Researcher: How does a small helical binder grip a surface where greasy side chains, which favor burial, lie among charged ones that need water or a partner? That is the problem at this site on a DUF3293 domain-containing protein from Actinomycetospora.

The target sequence is: MAERVERFAGYAQARLRVRWHGGGTTELRPADEGTGDFPFDGPVHVLTAHNPGPERLDAAENQRRQEALVAELPAEVETWCGDAGAVDGSHVEESVVVRRLSDETAVALAARYGQDAIFRWTAEAWSILPCDGGEPLHRGWRTRSVGSGRGDRPD

The starting minibinder is: SSEARLRAYLDYAEQFIRFAGREFRRRGLSDEELRRFVEAFIDYLIRNGIESSEELPNALVEVWREFFR

The two are predicted to dock like this:
Amino acid sequence: MAERVERFAGYAQARLRVRWHGGGTTELRPADEGTGDFPFDGPVHVLTAHNPGPERLDAAENQRRQEALVAELPAEVETWCGDAGAVDGSHVEESVVVRRLSDETAVALAARYGQDAIFRWTAEAWSILPCDGGEPLHRGWRTRSVGSGRGDRPD
Amino acid sequence: SSEARLRAYLDYAEQFIRFAGREFRRRGLSDEELRRFVEAFIDYLIRNGIESSEELPNALVEVWREFFR
């Protein structure tokens, strides 16, 4: 089980990039204390279908899985493209950032795609939610803009 | 303040240990084994002067390797 422990260790250090509809990218990084300016109207969940469990799939398979996951989202949610992974860029997974999902729906969906955990971002915390219903892990967070886009922000 | 930062670290460390404990139970650790692991993890943090949340994941991996050697 060293591989699962290493995956959970990686989740605790993960950062998020959100690509806005009009352009521009915001990067969230976990922080020991404090939070930044929260850019959404309410909580968001970060979901991926890439690389279920210990598997490493090729890009086409991962893309197909991600498209299927997005297609399962309720019609009323709002979504953004994003990616999550190591701050140094050594591994990155395409993700969908979703507003207006419950924790329960988000973890159940991710579990169907073989994921061990998902992320949740709120004004109060950057959180890891276990897909088996365990206690979340919460961190502070900070953001910065990446690149030079002048896209619309959500709200 | 350094007191606020330390409190935040300790709160996170507690959450992190509980999070890891669930994973180890899924692997089949008994409650007794988990208690011994948690004690080893805390001892490791103290021995190595770890007071930063970003160091906890690597510490977990190192203690795991030692514990199940």
């Amino acid at each position: 089980m060293a591989e699962r422990v290493e995956r959970f260790a990686g989740y605790a250090q993960a950062r998020l990039r959100v690509r806005w509809h009009g352009g521009g990218t915001t990067e969230l990084r976990p922080a020991d204390e404090g939070t930044g300016d929260f850019p959404f109207d309410g909580p968001v969940h970060v979901l991926t279908a890439h690389n279920p469990g210990p598997e490493r799939l090729d890009a086409a398979e991962n893309q197909r899985r991600q498209e299927a996951l997005v297609a399962e989202l309720p019609a009323e949610v709002e979504t953004w493209c994003g990616d999550a992974g190591a701050v140094d860029g050594s591994h990155v997974e395409e993700s969908v950032v979703v507003r207006r999902l419950s924790d329960e729906t988000a973890v159940a969906l991710a579990a169907r795609y073989g994921q061990d955990a998902i992320f949740r971002w709120t004004a109060e915390a950057w959180s890891i939610l276990p897909c088996d219903g365990g206690e979340p892990l919460h961190r502070g967070w900070r953001t910065r803009s990446v690149g030079s886009g002048r896209g619309d922000r959500p709200d | 303040s350094s007191e606020a930062r330390l409190r935040a670290y300790l709160d996170y460390a507690e959450q992190f240990i509980r999070f890891a404990g669930r994973e180890f139970r899924r692997r089949g650790l008994s409650d007794e084994e988990l208690r011994r692991f948690v004690e080893a993890f805390i001892d490791y943090l103290i021995r190595n002067g770890i007071e930063s949340s970003e160091e906890l994941p690597n510490a977990l991996v190192e203690v795991w390797r030692e514990f199940f050697r």

Modeller: All the structures and binding effects here come from computation rather than measurement. Each step is compared with the parent, the best design so far.

Researcher: What comes of the binder replacements R26L and L60K?

Modeller: Arg26 forms a salt bridge with target Asp132 but lies near the like charge of target Arg4, while Leu60 rests against target Val5. The pair brings a predicted loss, with no reliable placement on the target. Losing the bridge or putting a charge beside valine could each be responsible.

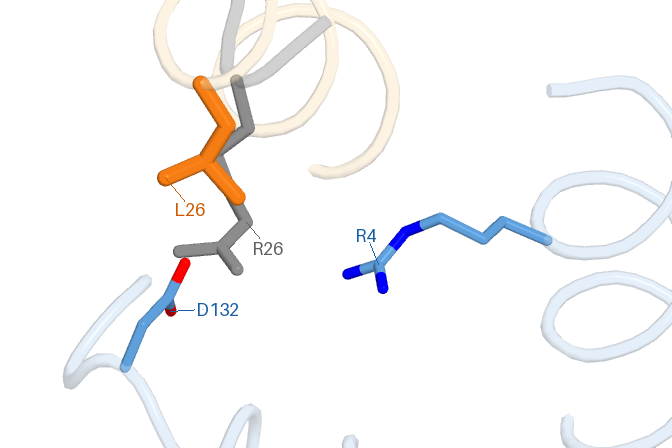
R26L laid onto the parent's pose near target Arg4 and Asp132, with the old side chain gray, the new one orange and target residues blue. Only one of the repeated predictions is pictured each time, with dashes for its possible hydrogen bonds; a bond that most other predictions lack is treated as absent in the text.

Researcher: And S52Y with R65I?

Modeller: Ser52, in a binder loop, grazes target Asp32, and Arg65 pairs with target Glu6. The predicted effect is negative, and the binding geometry becomes uncertain. Isoleucine cannot keep that salt bridge, though the bulky tyrosine may also contribute.

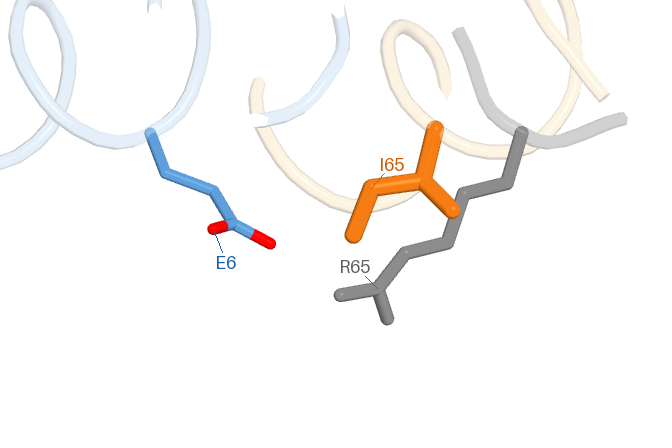
R65I superimposed on the parent's pose, beside target Glu6.

Researcher: What about E23V alone?

Modeller: Glu23, on the binder's first helix, lies against target Arg4 and bridges to its charge. The computed outcome is essentially unchanged, so the parent stays. The variant has no dependable pose, which leaves only a weak suggestion that this bridge is dispensable here.

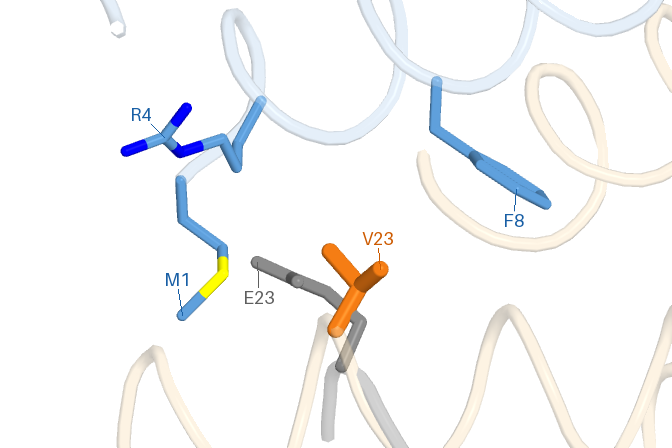
E23V with target Met1, Arg4 and Phe8.

Researcher: Suppose E23F comes together with Y12E.

Modeller: Besides the Glu23 bridge, this alters Tyr12, which leans on target Leu137 and Arg139. The modelled interface deteriorates, and no clear pose emerges. Glutamate may be a poor neighbor for that leucine, but the two effects cannot be separated.

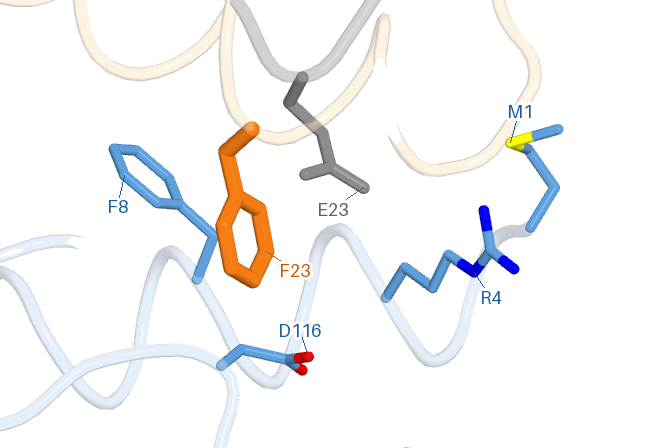
E23F with target Met1, Arg4, Phe8 and Asp116.

Researcher: How does Y12L fare?

Modeller: It removes the same ring from target Leu137 and Arg139. The predicted gain is large, and this becomes the parent. Leu12 keeps both contacts. Binder Phe16 gains target Ala12, Arg18 bridges to target Glu135, and Phe19 shifts from target Pro130 and Leu137 toward Val5, although the bridge from Arg22 to target Asp132 goes. A smaller nonpolar side chain probably lets the helix settle differently.

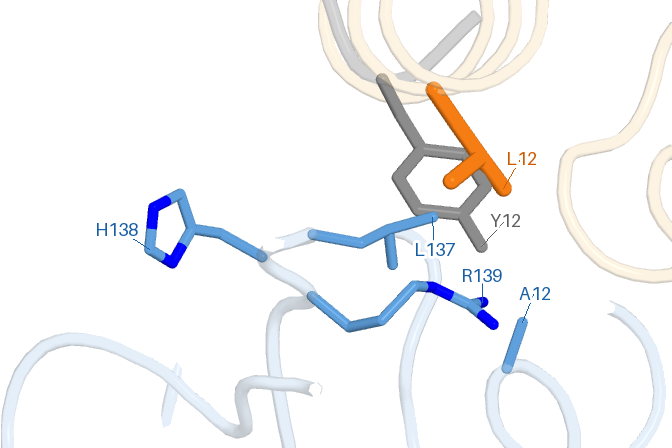
Y12L with target Ala12, Leu137, His138 and Arg139.

Researcher: What does L60R do to this parent?

Modeller: Leu60, on the binder's third helix, covers target Val5. Arginine there is computed to be strongly unfavorable, leaving no trustworthy pose. The likely cause is a charge forced into a nonpolar patch, which would also fit the earlier lysine variant.

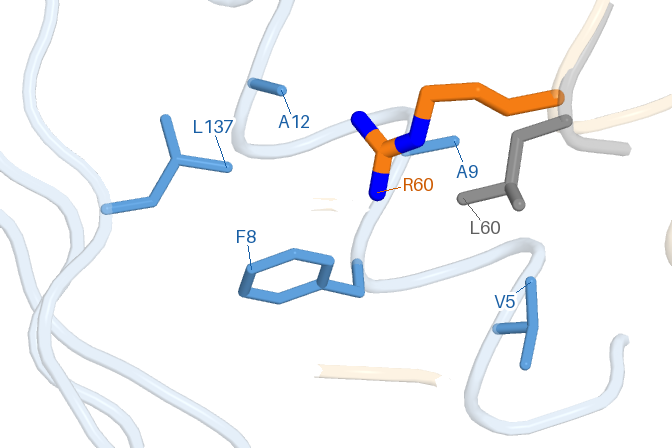
L60R laid onto the parent's pose, with target Val5, Phe8, Ala9, Ala12 and Leu137.

Researcher: Take F19A and W64R together.

Modeller: Phe19 sits against target Val5 and Phe8. Trp64 also touches Val5 and hydrogen-bonds to target Glu3. The result is a large predicted loss, without a settled binding mode. Removing both rings presumably strips the cover from Val5, though neither replacement can be blamed alone.

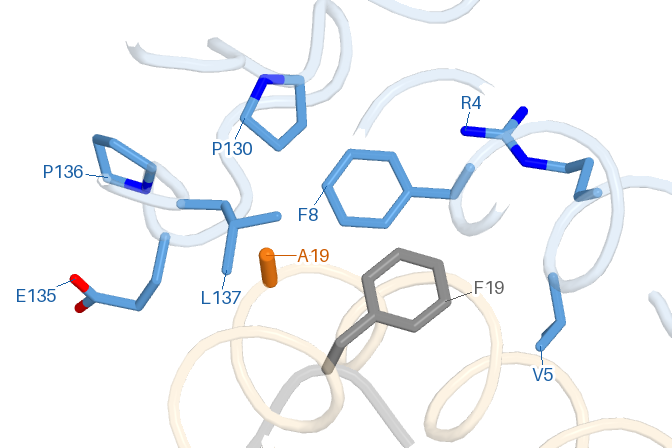
F19A with target Arg4, Val5, Phe8, Pro130, Glu135, Pro136 and Leu137.

Researcher: And the pairing of R18L with P57W?

Modeller: Arg18 has its bridge to target Glu135, and Pro57 nestles against target Ala9 and Gln13. The modelled interface deteriorates sharply. Leu18 makes no lasting contact. Trp57 reaches further, to target Ala12 and Leu137, while binder Phe16 loses those same residues and target Phe8. Despite some new contacts elsewhere, the tryptophan may be displacing useful packing, and the lost bridge may add to the cost.

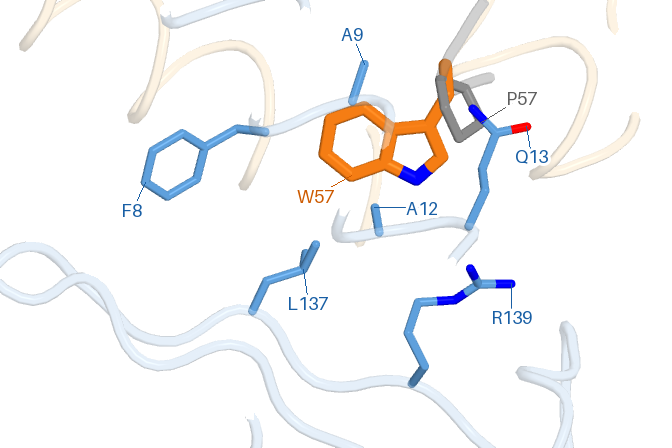
P57W with target Phe8, Ala9, Ala12, Gln13, Leu137 and Arg139.

Researcher: What happens with A8G and F16L?

Modeller: Binder Ala8 only brushes target Asp32, whereas Phe16 contacts target Phe8, Ala12 and Leu137. The predicted effect is positive, and both replacements carry forward. Gly8 still brushes Asp32, and Leu16 only lightly meets Phe8 and Leu137. Binder Pro57 now reaches target Ala12, Arg18 lies against target Glu135, and Ser53 trades packing on Asp32 for a hydrogen bond. Less bulk may let the neighbors fit better, but the credit belongs to the pair.

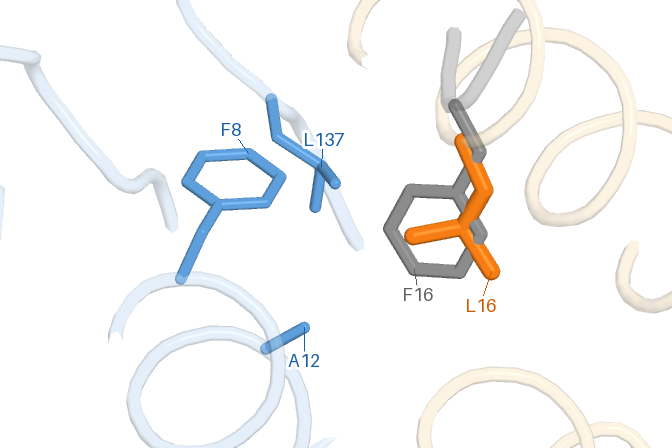
F16L with target Phe8, Ala12 and Leu137.

Researcher: How about R7M with L12A?

Modeller: Arg7 has no persistent target contact, and Leu12 lies on target Leu137 and Arg139. The modelled interface improves, making this the parent. Met7 remains unengaged, and binder Ala12 just skims Leu137. Leu16 now packs against Leu137, Arg5 bridges to target Asp32, and Phe19 adds target Arg4. Some contacts go, including the hydrogen bond from Gln15 to the backbone of target His138. Shrinking position 12 may again help the helix settle, though Met7 could contribute.

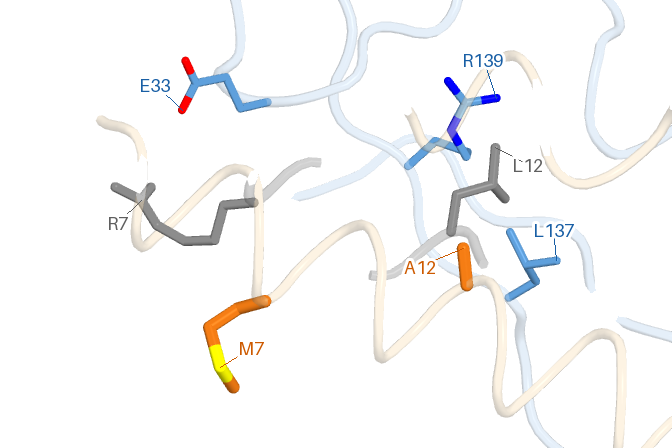
L12A and R7M with target Glu33, Leu137 and Arg139.

Researcher: What does L60R do in this new setting?

Modeller: Leu60 still rests on target Val5. Once more the predicted loss is large, and no convincing pose is found. The changes on the first helix apparently do nothing to accommodate a charge here.

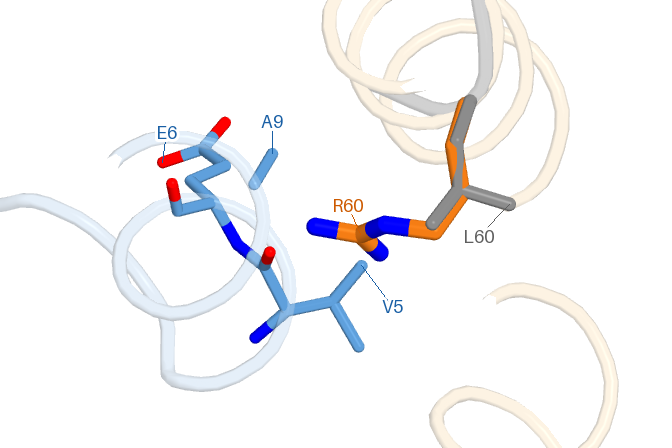
L60R superimposed on the parent's pose, with target Val5, Glu6 and Ala9.

Researcher: And F19Q by itself?

Modeller: Phe19 now spans target Arg4, Val5 and Phe8. Glutamine is computed to be highly unfavorable, and the binder's position becomes uncertain. This isolates position 19: a polar amide probably cannot replace the ring's broad nonpolar face, consistent with the earlier variant carrying alanine.

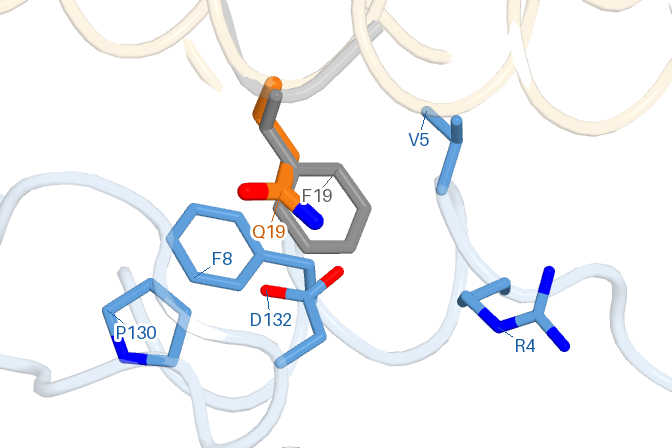
F19Q with target Arg4, Val5, Phe8, Pro130 and Asp132.

Researcher: Where does L60V lead?

Modeller: It shortens the side chain covering target Val5. The predicted effect is about neutral, and the parent keeps leucine. Val60 makes only glancing contact with target Val5 and Ala9. Beside the arginine results, this suggests that staying nonpolar matters more than filling all the space.

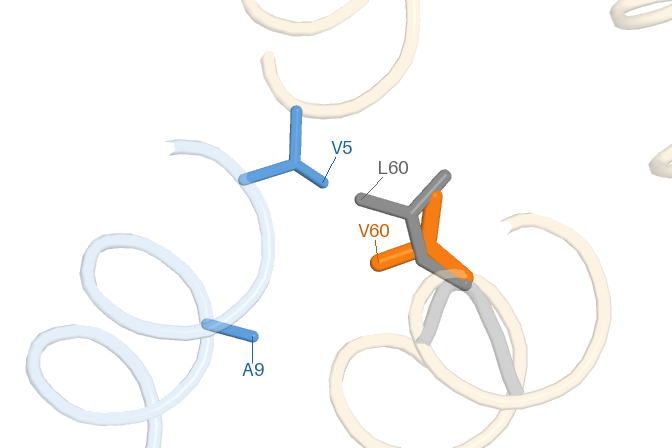
L60V with target Val5 and Ala9.

Researcher: Consider E23H with E54R.

Modeller: Glu23 touches target Arg4 and Val5, bridging to the arginine. Glu54 bridges to target Arg139 and has backbone hydrogen bonds with target Gln13 and Asp32, though it sits near Asp32's like charge. The predicted effect is strongly negative, with no reliable pose. Arg54 would face another arginine, a plausible cause given that E23V changed little in the starting design, but the histidine is not cleared.

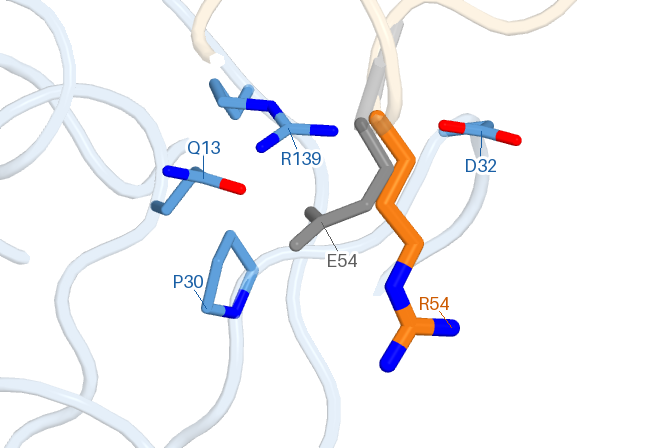
E54R with target Gln13, Pro30, Asp32 and Arg139.

Researcher: What follows from R27Y and S53D?

Modeller: Arg27 pairs with target Glu3, and Ser53 sits against target Asp32 with a backbone hydrogen bond. The modelled interface deteriorates severely, and its geometry is unresolved. Tyrosine gives up a salt bridge, while aspartate would put one acid beside another. Either could matter.

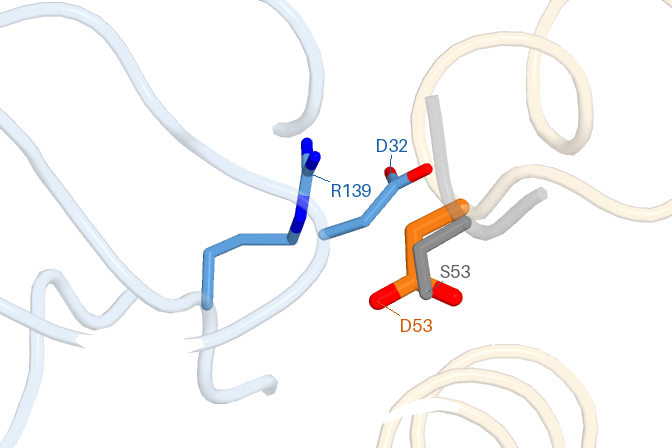
S53D laid onto the parent's pose, with target Asp32 and Arg139.

Researcher: And Q15F with E33D?

Modeller: Gln15 lies against target Leu137, while binder Glu33, on the second helix, has no regular target contact. Together they give a large predicted loss. Asp33 stays out of contact, and Phe15 spreads over target Phe8, Ile128, Pro130, Pro136 and Leu137. Binder Ser53 gains hydrogen bonds, but Leu16 loses Phe8 and Leu137, and Arg5 loses its bridge to target Asp32. The ring may crowd out its neighbor, though aspartate could also weaken the second helix.

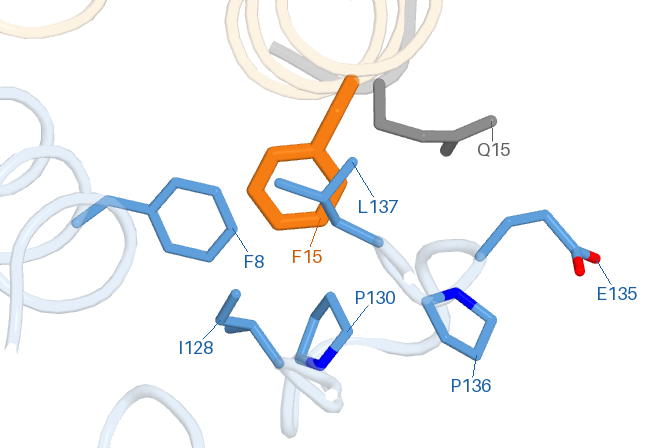
Q15F with target Phe8, Ile128, Pro130, Glu135, Pro136 and Leu137.

Researcher: What about R26W with R27E?

Modeller: Arg26 presses against target Arg4 despite their matching charges, and Arg27 bridges to target Glu3. The combination is computed to be very unfavorable and yields no credible pose. Glu27 would turn attraction into repulsion, and the tryptophan's bulk may compound that.

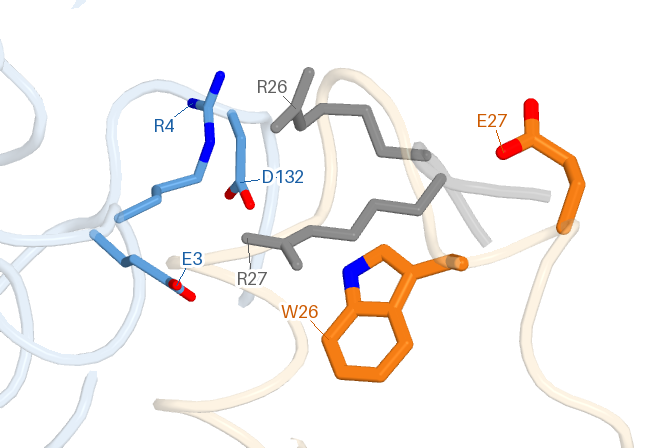
R26W and R27E superimposed on the parent's pose, with target Glu3, Arg4 and Asp132.

Researcher: Which design comes out best overall?

Modeller: The one carrying R7M, A8G, Y12A and F16L, with position 12 reached by way of leucine. It shows a large predicted gain over the start, and its interface is modelled with confidence.

Its sequence is: SSEARLMGYLDAAEQLIRFAGREFRRRGLSDEELRRFVEAFIDYLIRNGIESSEELPNALVEVWREFFR

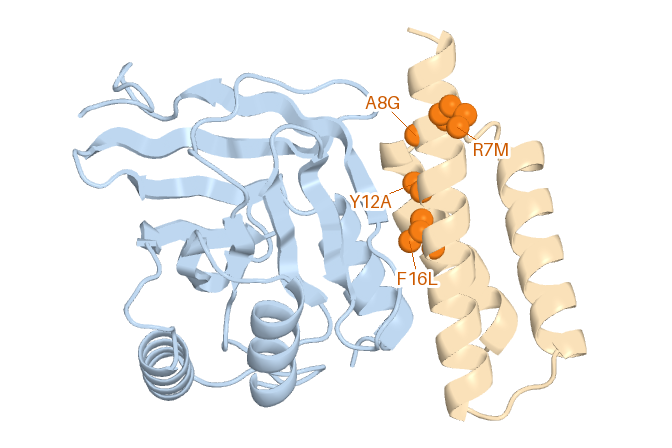
The whole final complex, with the target pale blue, the binder pale orange and side chains that differ from the start as orange spheres.

Researcher: So what does this target want from a binder?

Modeller: The predictions favor nonpolar cover over target Val5 and Phe8, supplied by binder Phe19, Leu60 and Trp64. The clearest evidence is for keeping the ring at 19 rather than a polar amide, and a nonpolar residue at 60, where leucine or valine serves.

Near target Leu137 and Ala12, they favor modest side chains: alanine or leucine at binder position 12, leucine at 16 and proline at 57. Variants with large rings at 15 or 57 make new contacts yet fare much worse, each losing the packing of position 16.

Around that core, the preferred design matches charges: binder Arg5 with target Asp32, Arg22 with Asp132, Glu23 with Arg4, Arg27 with Glu3, Glu54 with Arg139 and Arg65 with Glu6. Their individual value is less certain, since most were changed only in pairs or not at all. The predictions argue for avoiding charge at position 60 and, more tentatively, acids at 27 or 53, a base at 54, and bulk that displaces a neighbor.